# Side-chain swaps in a minibinder against PhoU

The target is the phosphate transport system regulatory protein PhoU from Eubacteriales.

Target sequence: MRNLEPHEGGSGSLLEIVDMMCSAVEAMAGVVRKQAILIEQAEIAGAVFDDDLSEARKQLETDLDKIEYKMRRL

Starting binder: IPEQIAEQEDALEDIIDQLARLKRRHPVPRSYIRILVRAIERTIDYLGRIVAKAPISRRTRRAFQRELRRLRRKARRLL

This is the structural model for those sequences.
């Protein structure tokens, strides 16, 4: 932000806020993606999960993507 | 399997800590904090569903479940 001035609107702070929030959402998405792998490994070892678990994970991934999109439009 | 679960619990705590630092440094709108905490809670709930059925000992399962409850409380303190 090389064209920013220390006037009303301290824009450097907003960019840091958006960047940190998006980083947190991306980290959550990474956790959710790794959970798919963990489910597969557990199923191979004999675990039986509820029928809707895969859909629930996909919905969570979709919702995280929507949250990040909204935050980048701040 | 236990190592992967522990890694995910650690990652979730790192995320919560990152948000706590953000909130201390900046006036983040409450609506955004609420959205992020809800997302964390959903991720915790999903991991809890995995932990409930994972092929791990009862003692190990209880330890992971206790940690998830702690993480949820920690996240909700951001509200």
């Amino acid at each position: 932000m090389r064209n920013l001035e220390p006037h009303e609107g301290g824009s450097g702070s907003l960019l840091e806020i958006v960047d940190m929030m998006c980083s947190a959402v991306e980290a959550m998405a990474g956790v959710v993606r790794k959970q798919a792998i963990l489910i597969e490994q557990a199923e191979i070892a004999g675990a039986v999960f509820d029928d809707d678990l895969s859909e629930a994970r996909k919905q969570l991934e979709t919702d995280l993507d929507k949250i990040e999109y909204k935050m980048r439009r701040l | 399997i236990p190592e992967q679960i522990a890694e995910q619990e650690d990652a979730l705590e790192d995320i919560i800590d990152q948000l706590a630092r953000l909130k201390r440094r900046h006036p983040v709108p409450r609506s955004y904090i609420r959205i992020l905490v809800r997302a964390i809670e959903r991720t915790i709930d999903y991991l809890g569903r995995i932990v409930a059925k994972a092929p791990i000992s009862r003692r190990t399962r209880r330890a992971f479940q206790r940690e998830l409850r702690r993480l949820r409380r920690k996240a909700r303190r951001l509200l």

All structures and binding effects described here are computed, not measured.

1. With I50V in place, the parent sequence is predicted to remain by far the better binder. In the binder's second helix, I50 rests against target Q35, L38, I39 and F49, whereas valine reaches only L38 and I39. Binder Q18 and Y46 also lose hydrogen bonds to the target backbone. The shorter side chain probably underfills this largely hydrophobic patch.

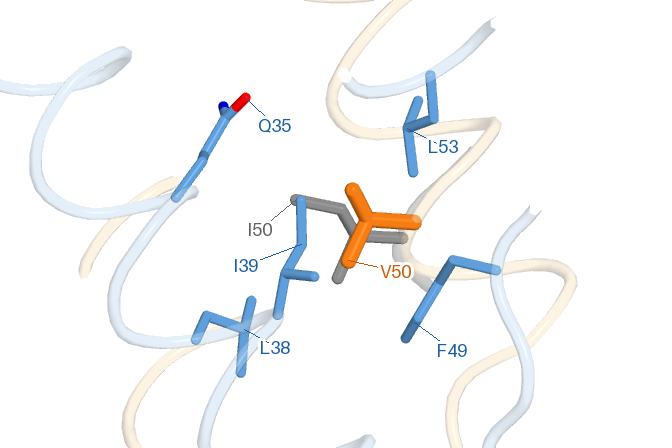
I50V beside target Q35, L38, I39 and F49, with the old side chain gray, the new one orange and target residues blue. Dashes in these pictures mark polar contacts in a single prediction; a bond that most other predictions lack is treated as absent in the text.

2. Per the model, L36F probably lowers affinity sharply. L36, in the second helix, lies against target M21 and M71. The phenylalanine cannot be placed reliably, so there are no new contacts to explain the result. Leucine stays.

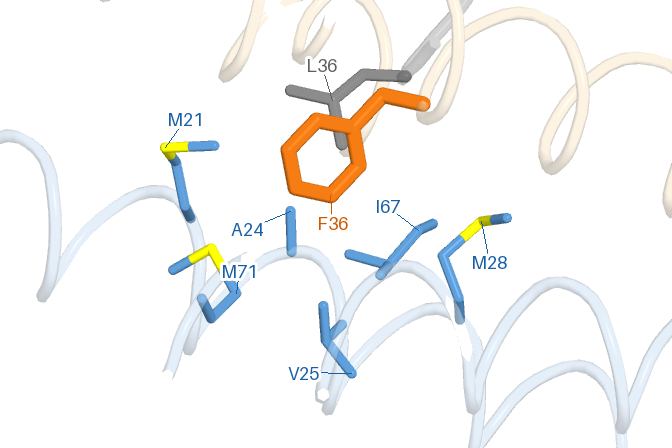
L36F with target M21, M28, I67 and M71.

3. The mutant containing H26F is predicted to bind more tightly than the parent sequence. In the loop after the binder's first helix, H26 hydrogen-bonds to target S13 and touches E16 and I17. Phenylalanine gives up the bond, keeps the other contacts and adds target M20, although binder L19 loses target A24. A nonpolar ring plausibly suits the isoleucine and methionine surface better. H26F is carried forward.

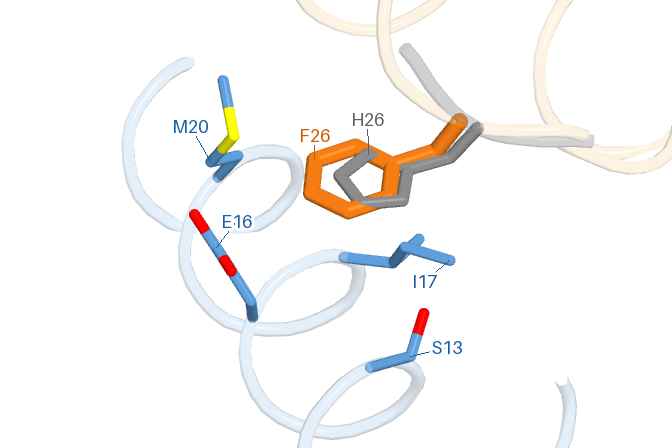
H26F with target S13, E16, I17 and M20.

4. Here is what R49F does to this binder: it greatly lowers predicted affinity. R49, in the second helix, forms salt bridges with target D50 and D52 and leans on L53. The ring touches target D52, L53 and A56 but cannot pair with the acids, and binder Y46 loses its hydrogen bond to the target backbone. Nonpolar contact seems a poor substitute for charge here.

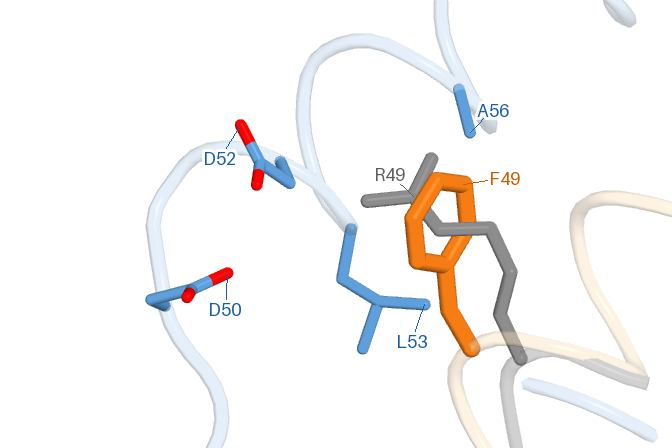
R49F with target D50, D52, L53 and A56.

5. Set against the parent sequence, the L47Y mutant is predicted to bind far more weakly. L47, in the second helix, only grazes target Q35. Tyrosine makes fuller contact, but binder Q8 loses its hydrogen bond to that glutamine, and binder T43 and Y46 lose target V31 and I39, respectively. The added bulk may disturb neighbours that already fit.

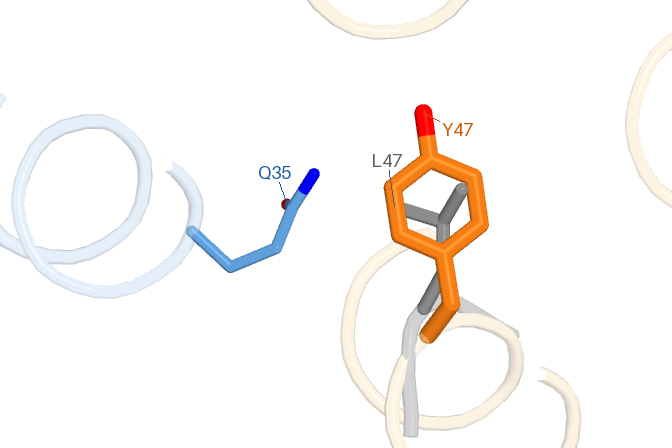
L47Y with target Q35.

6. If R49H is made, the parent sequence is expected to be much the better binder. Histidine keeps the contact with target L53 but loses the salt bridges to D50 and D52, while binder I50 parts from target F49. Shorter than arginine and mostly neutral, histidine is probably a poor partner for this acidic patch.

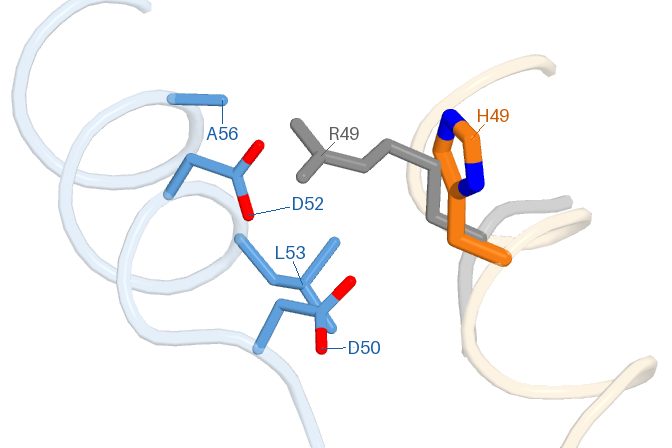
R49H with target D50, D52 and L53.

7. According to the model, T43V probably boosts affinity. T43, in the second helix, touches target V31. Valine keeps that contact and adds target V32 and L60, and binder L12 now meets V31 too. Replacing a hydroxyl with a methyl changes the size very little and likely gives these hydrophobic residues a better match. T43V joins H26F in the parent sequence.

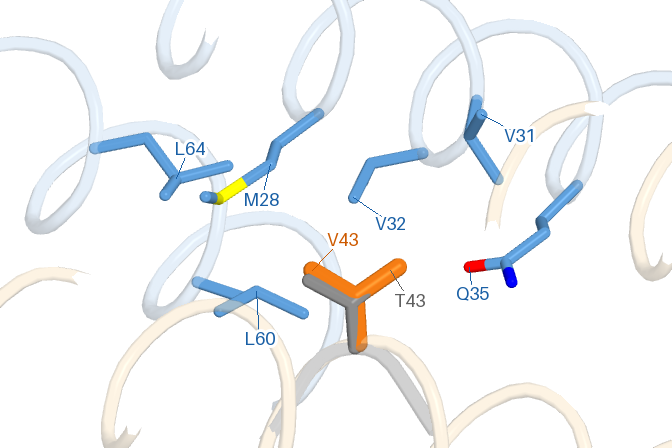
T43V with target V31, V32, Q35 and L60.

8. The sequence containing L36Y binds far more loosely in the prediction. Tyrosine retains leucine's contacts with target M21 and M71, adds A24, V25, M28 and I67, and hydrogen-bonds to the M21 backbone. Elsewhere, binder F26 loses target M20 and binder Y46 loses target L60. The ring may make room for itself at the expense of the wider fit.

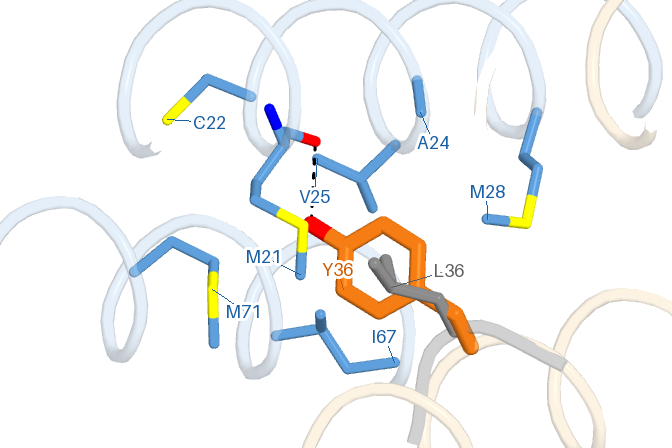
L36Y with target M21, A24, V25, M28, I67 and M71.

9. The effect of F26I on this binder is a steep fall in predicted affinity. In the parent sequence, F26 now spans target S13, E16, I17 and M20, of which isoleucine keeps only E16 and I17. Binder V28 gains target M21, but binder L22 loses both I17 and M21. The branched side chain apparently lacks the ring's reach.

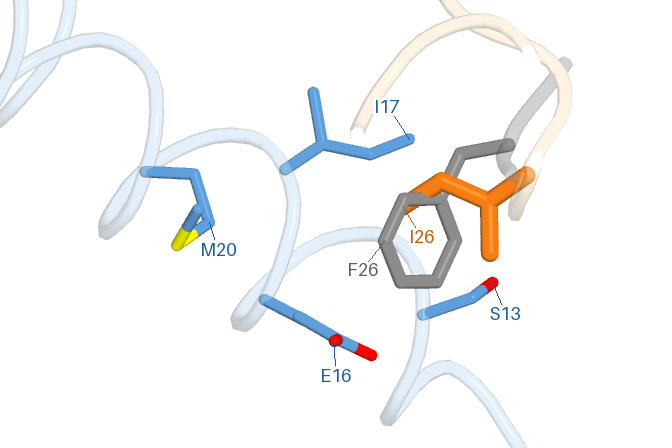
F26I with target S13, E16, I17 and M20.

10. Compared with the parent sequence, the F26L mutant is modelled as the weaker binder, though the drop is smaller than with isoleucine. Leucine also loses target S13 and M20, and binder L22 again separates from target I17 and M21. New contacts from binder V28 and L47 do not appear to compensate. Together, these swaps suggest that the position needs the ring's shape as well as its hydrophobicity, and F26 stays.

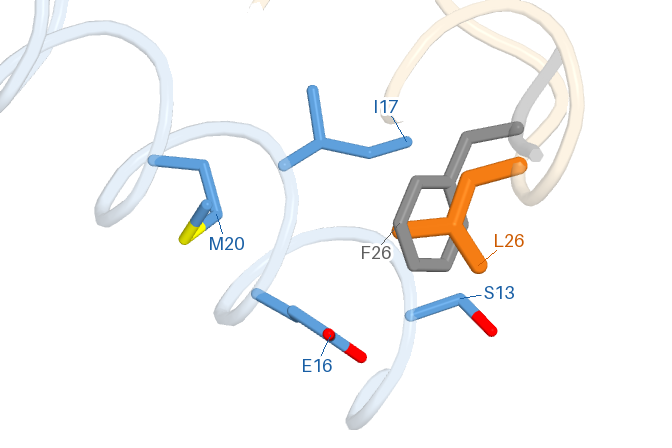
F26L with target S13, E16, I17 and M20.

11. If L36F is made alongside F26 and V43, the parent sequence is predicted to be the better binder by a wide margin. This time the ring has a defined position against target M21, A24, V25, M28 and I67, without leucine's contact to M71. Binder V43 loses target V31 and V32, and binder L12 loses V31 as well. As with tyrosine, extra bulk here seems to spoil packing farther along the interface.

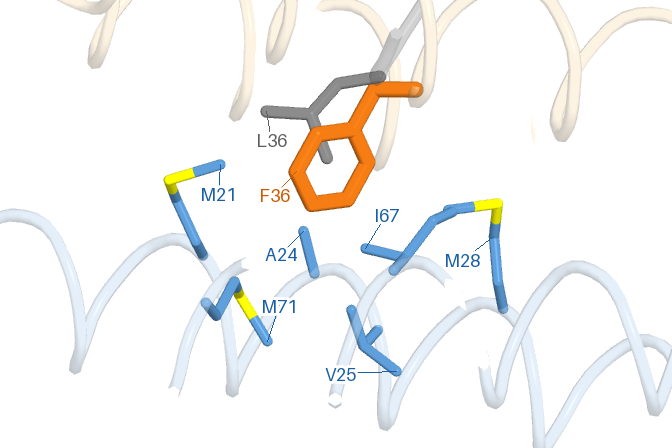
L36F with target M21, A24, V25, M28, I67 and M71.

12. Per the model, I5R probably weakens binding greatly. I5, in the first helix, sits against target L38, whereas arginine merely brushes Q35. Binder Q4 picks up target L38 but loses its hydrogen bond to Q41, and binder I1 comes away from target L38 and A42. A charged side chain likely suits this nonpolar spot poorly.

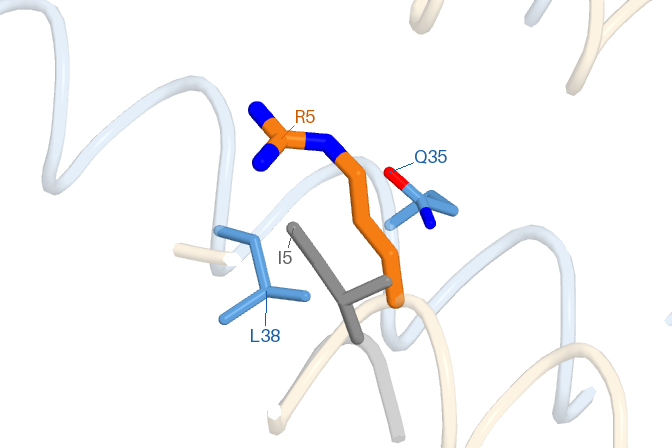
I5R with target Q35 and L38.

13. The mutant carrying R49Y is computed to bind much more loosely. Tyrosine touches target F49, D50 and L53 and hydrogen-bonds to both the side chain and backbone of D50. Arginine's salt bridges disappear, however, as does the one from binder K53 to target D50. Neutral hydrogen bonds do not appear to replace a positive charge at this position.

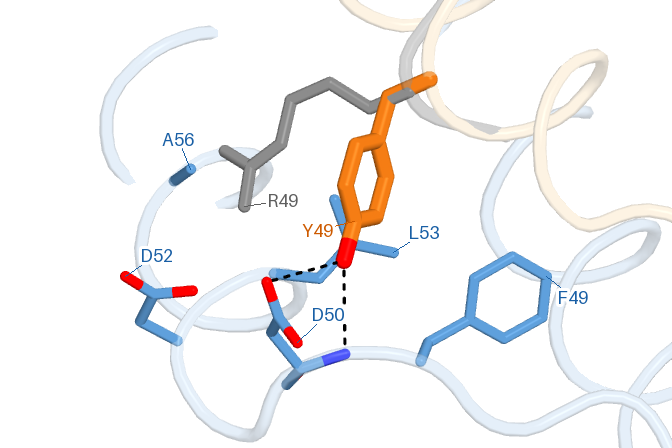
R49Y with target F49, D50, D52 and L53.

14. Here is what P55M does: it cuts predicted affinity sharply. P55, in the loop after the second helix, touches target A42, and methionine meets A47 instead. Binder Q8 loses its hydrogen bond to target Q35, and binder R49 its salt bridge to target D50. Proline's rigidity may help hold this end of the binder in place.

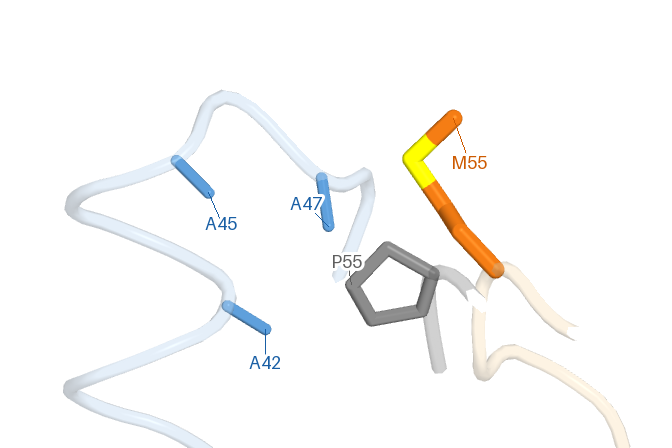
P55M with target A42, A45 and A47.

15. Next to the parent sequence, the A39W mutant is predicted to bind far more weakly. A39, in the second helix, faces target M28, and tryptophan extends to L60, D63, L64 and I67 as well. Meanwhile, binder L12 loses target V31, binder R42 loses its packing against target D63, and binder Y46 loses its hydrogen bond to the target backbone. So large a ring probably wedges the helices apart.

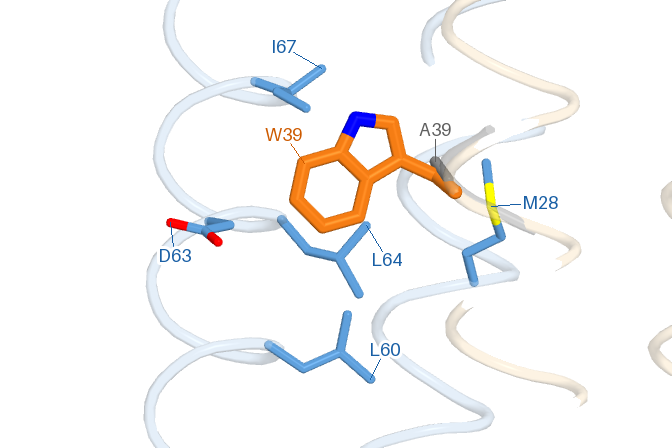
A39W with target M28, L60, D63, L64 and I67.

16. If I1P goes ahead, the parent sequence is expected to remain much the stronger binder. At the binder's N-terminus, I1 covers target L38 and A42, while proline keeps only L38. Binder Q4 and L47 gain contacts, but binder I50 loses target L38 and binder R49 loses its salt bridge to target D50. Isoleucine's longer reach may help seat this end of the interface.

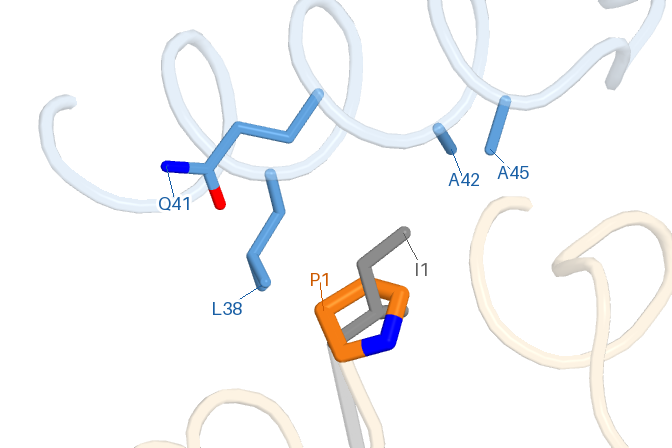
I1P with target L38, Q41, A42 and A45.

17. In the model, R49L probably lowers affinity a great deal. Leucine preserves the contact with target L53 and loses the salt bridges to D50 and D52, with no changes seen elsewhere. That makes this mutant a fairly clean indication that arginine's charge matters.

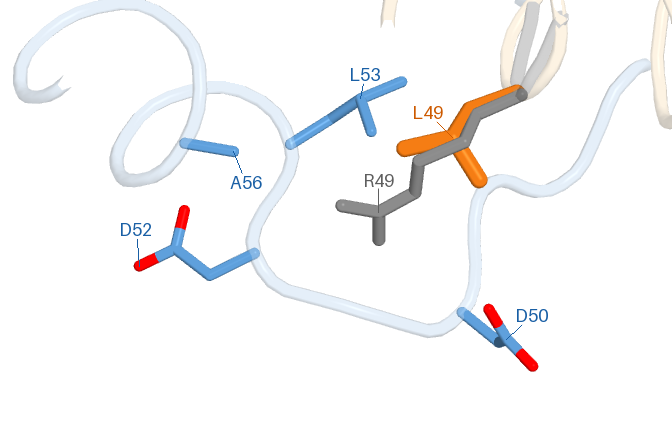
R49L with target D50, D52 and L53.

18. The sequence containing R49N is predicted to bind more loosely. Asparagine touches target L53 but forms no salt bridges, and binder Y46 and K53 lose their links to target L60 and D50, respectively. The lost charge is again the likely cause, though the contacts do not explain why the penalty is milder than for the earlier swaps here. R49 stays.

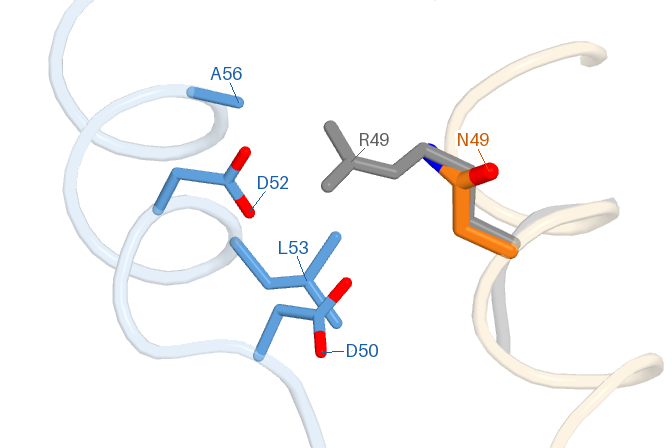
R49N with target D50, D52 and L53.

19. Here is what Y46N does to this binder: it raises predicted affinity. Y46, in the second helix, contacts target Q35, I39, L53, A56, R57 and L60 and hydrogen-bonds to the L53 backbone, while asparagine only touches L53. Binder R49 and K53 lose their salt bridges to target D50, and binder L12 loses target V31. In return, binder Q8 bonds to the V31 backbone, and binder L19 and L36 gain target A24 and M28, respectively. Removing the ring may let the helices settle better, but the contacts alone do not explain the gain. Y46N is kept.

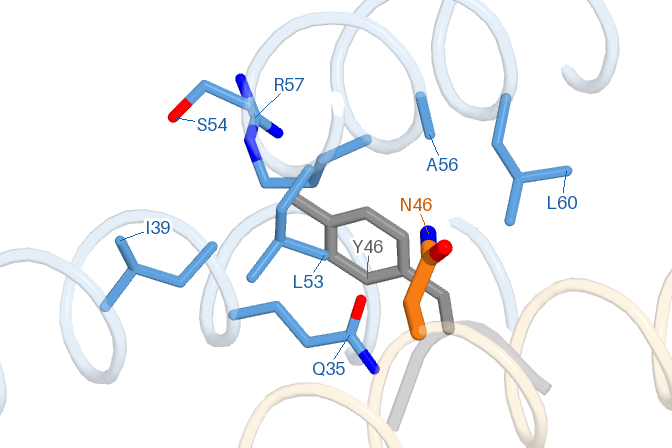
Y46N with target Q35, I39, L53, A56, R57 and L60.

The best design overall carries H26F, T43V and Y46N. It is predicted to bind far better than the starting binder, and its interface is modelled with confidence.

Final sequence: IPEQIAEQEDALEDIIDQLARLKRRFPVPRSYIRILVRAIERVIDNLGRIVAKAPISRRTRRAFQRELRRLRRKARRLL

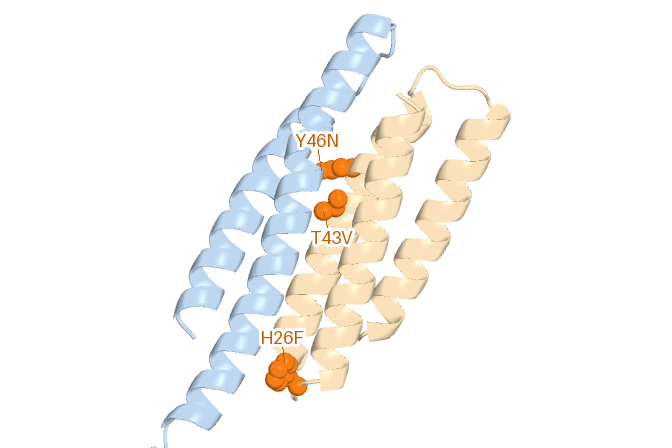
The final complex, with the target pale blue, the binder pale orange and the side chains changed by H26F, T43V and Y46N as orange spheres.

The predictions favor a binder that covers PhoU's hydrophobic helical face with nonpolar side chains of closely matched size. Binder position 26 does best with phenylalanine against target I17 and M20, position 43 with valine against target V31, V32 and L60, and position 50 with isoleucine against target L38 and I39. Binder I1, I5 and P55, around target L38 and A42, each fare better than the one replacement tried.

Among polar contacts, the predictions favor arginine at binder position 49, which retains its salt bridge to target D52 in the final design. That design also pairs binder R25 with target E16, binder R42 with target D63 and binder Q8 with target Q35, though no swap tests these directly.

The changes to avoid are removing the charge at binder position 49, shortening position 50, replacing the ring at 26 with a branched chain, and placing aromatic rings at 36, 39 or 47. Those rings add local contacts while others are lost, and at position 46 asparagine is favored over a tyrosine that touches much more of the target. Predicted affinity for this target seems to depend more on the fit of the whole interface than on how much any one side chain touches.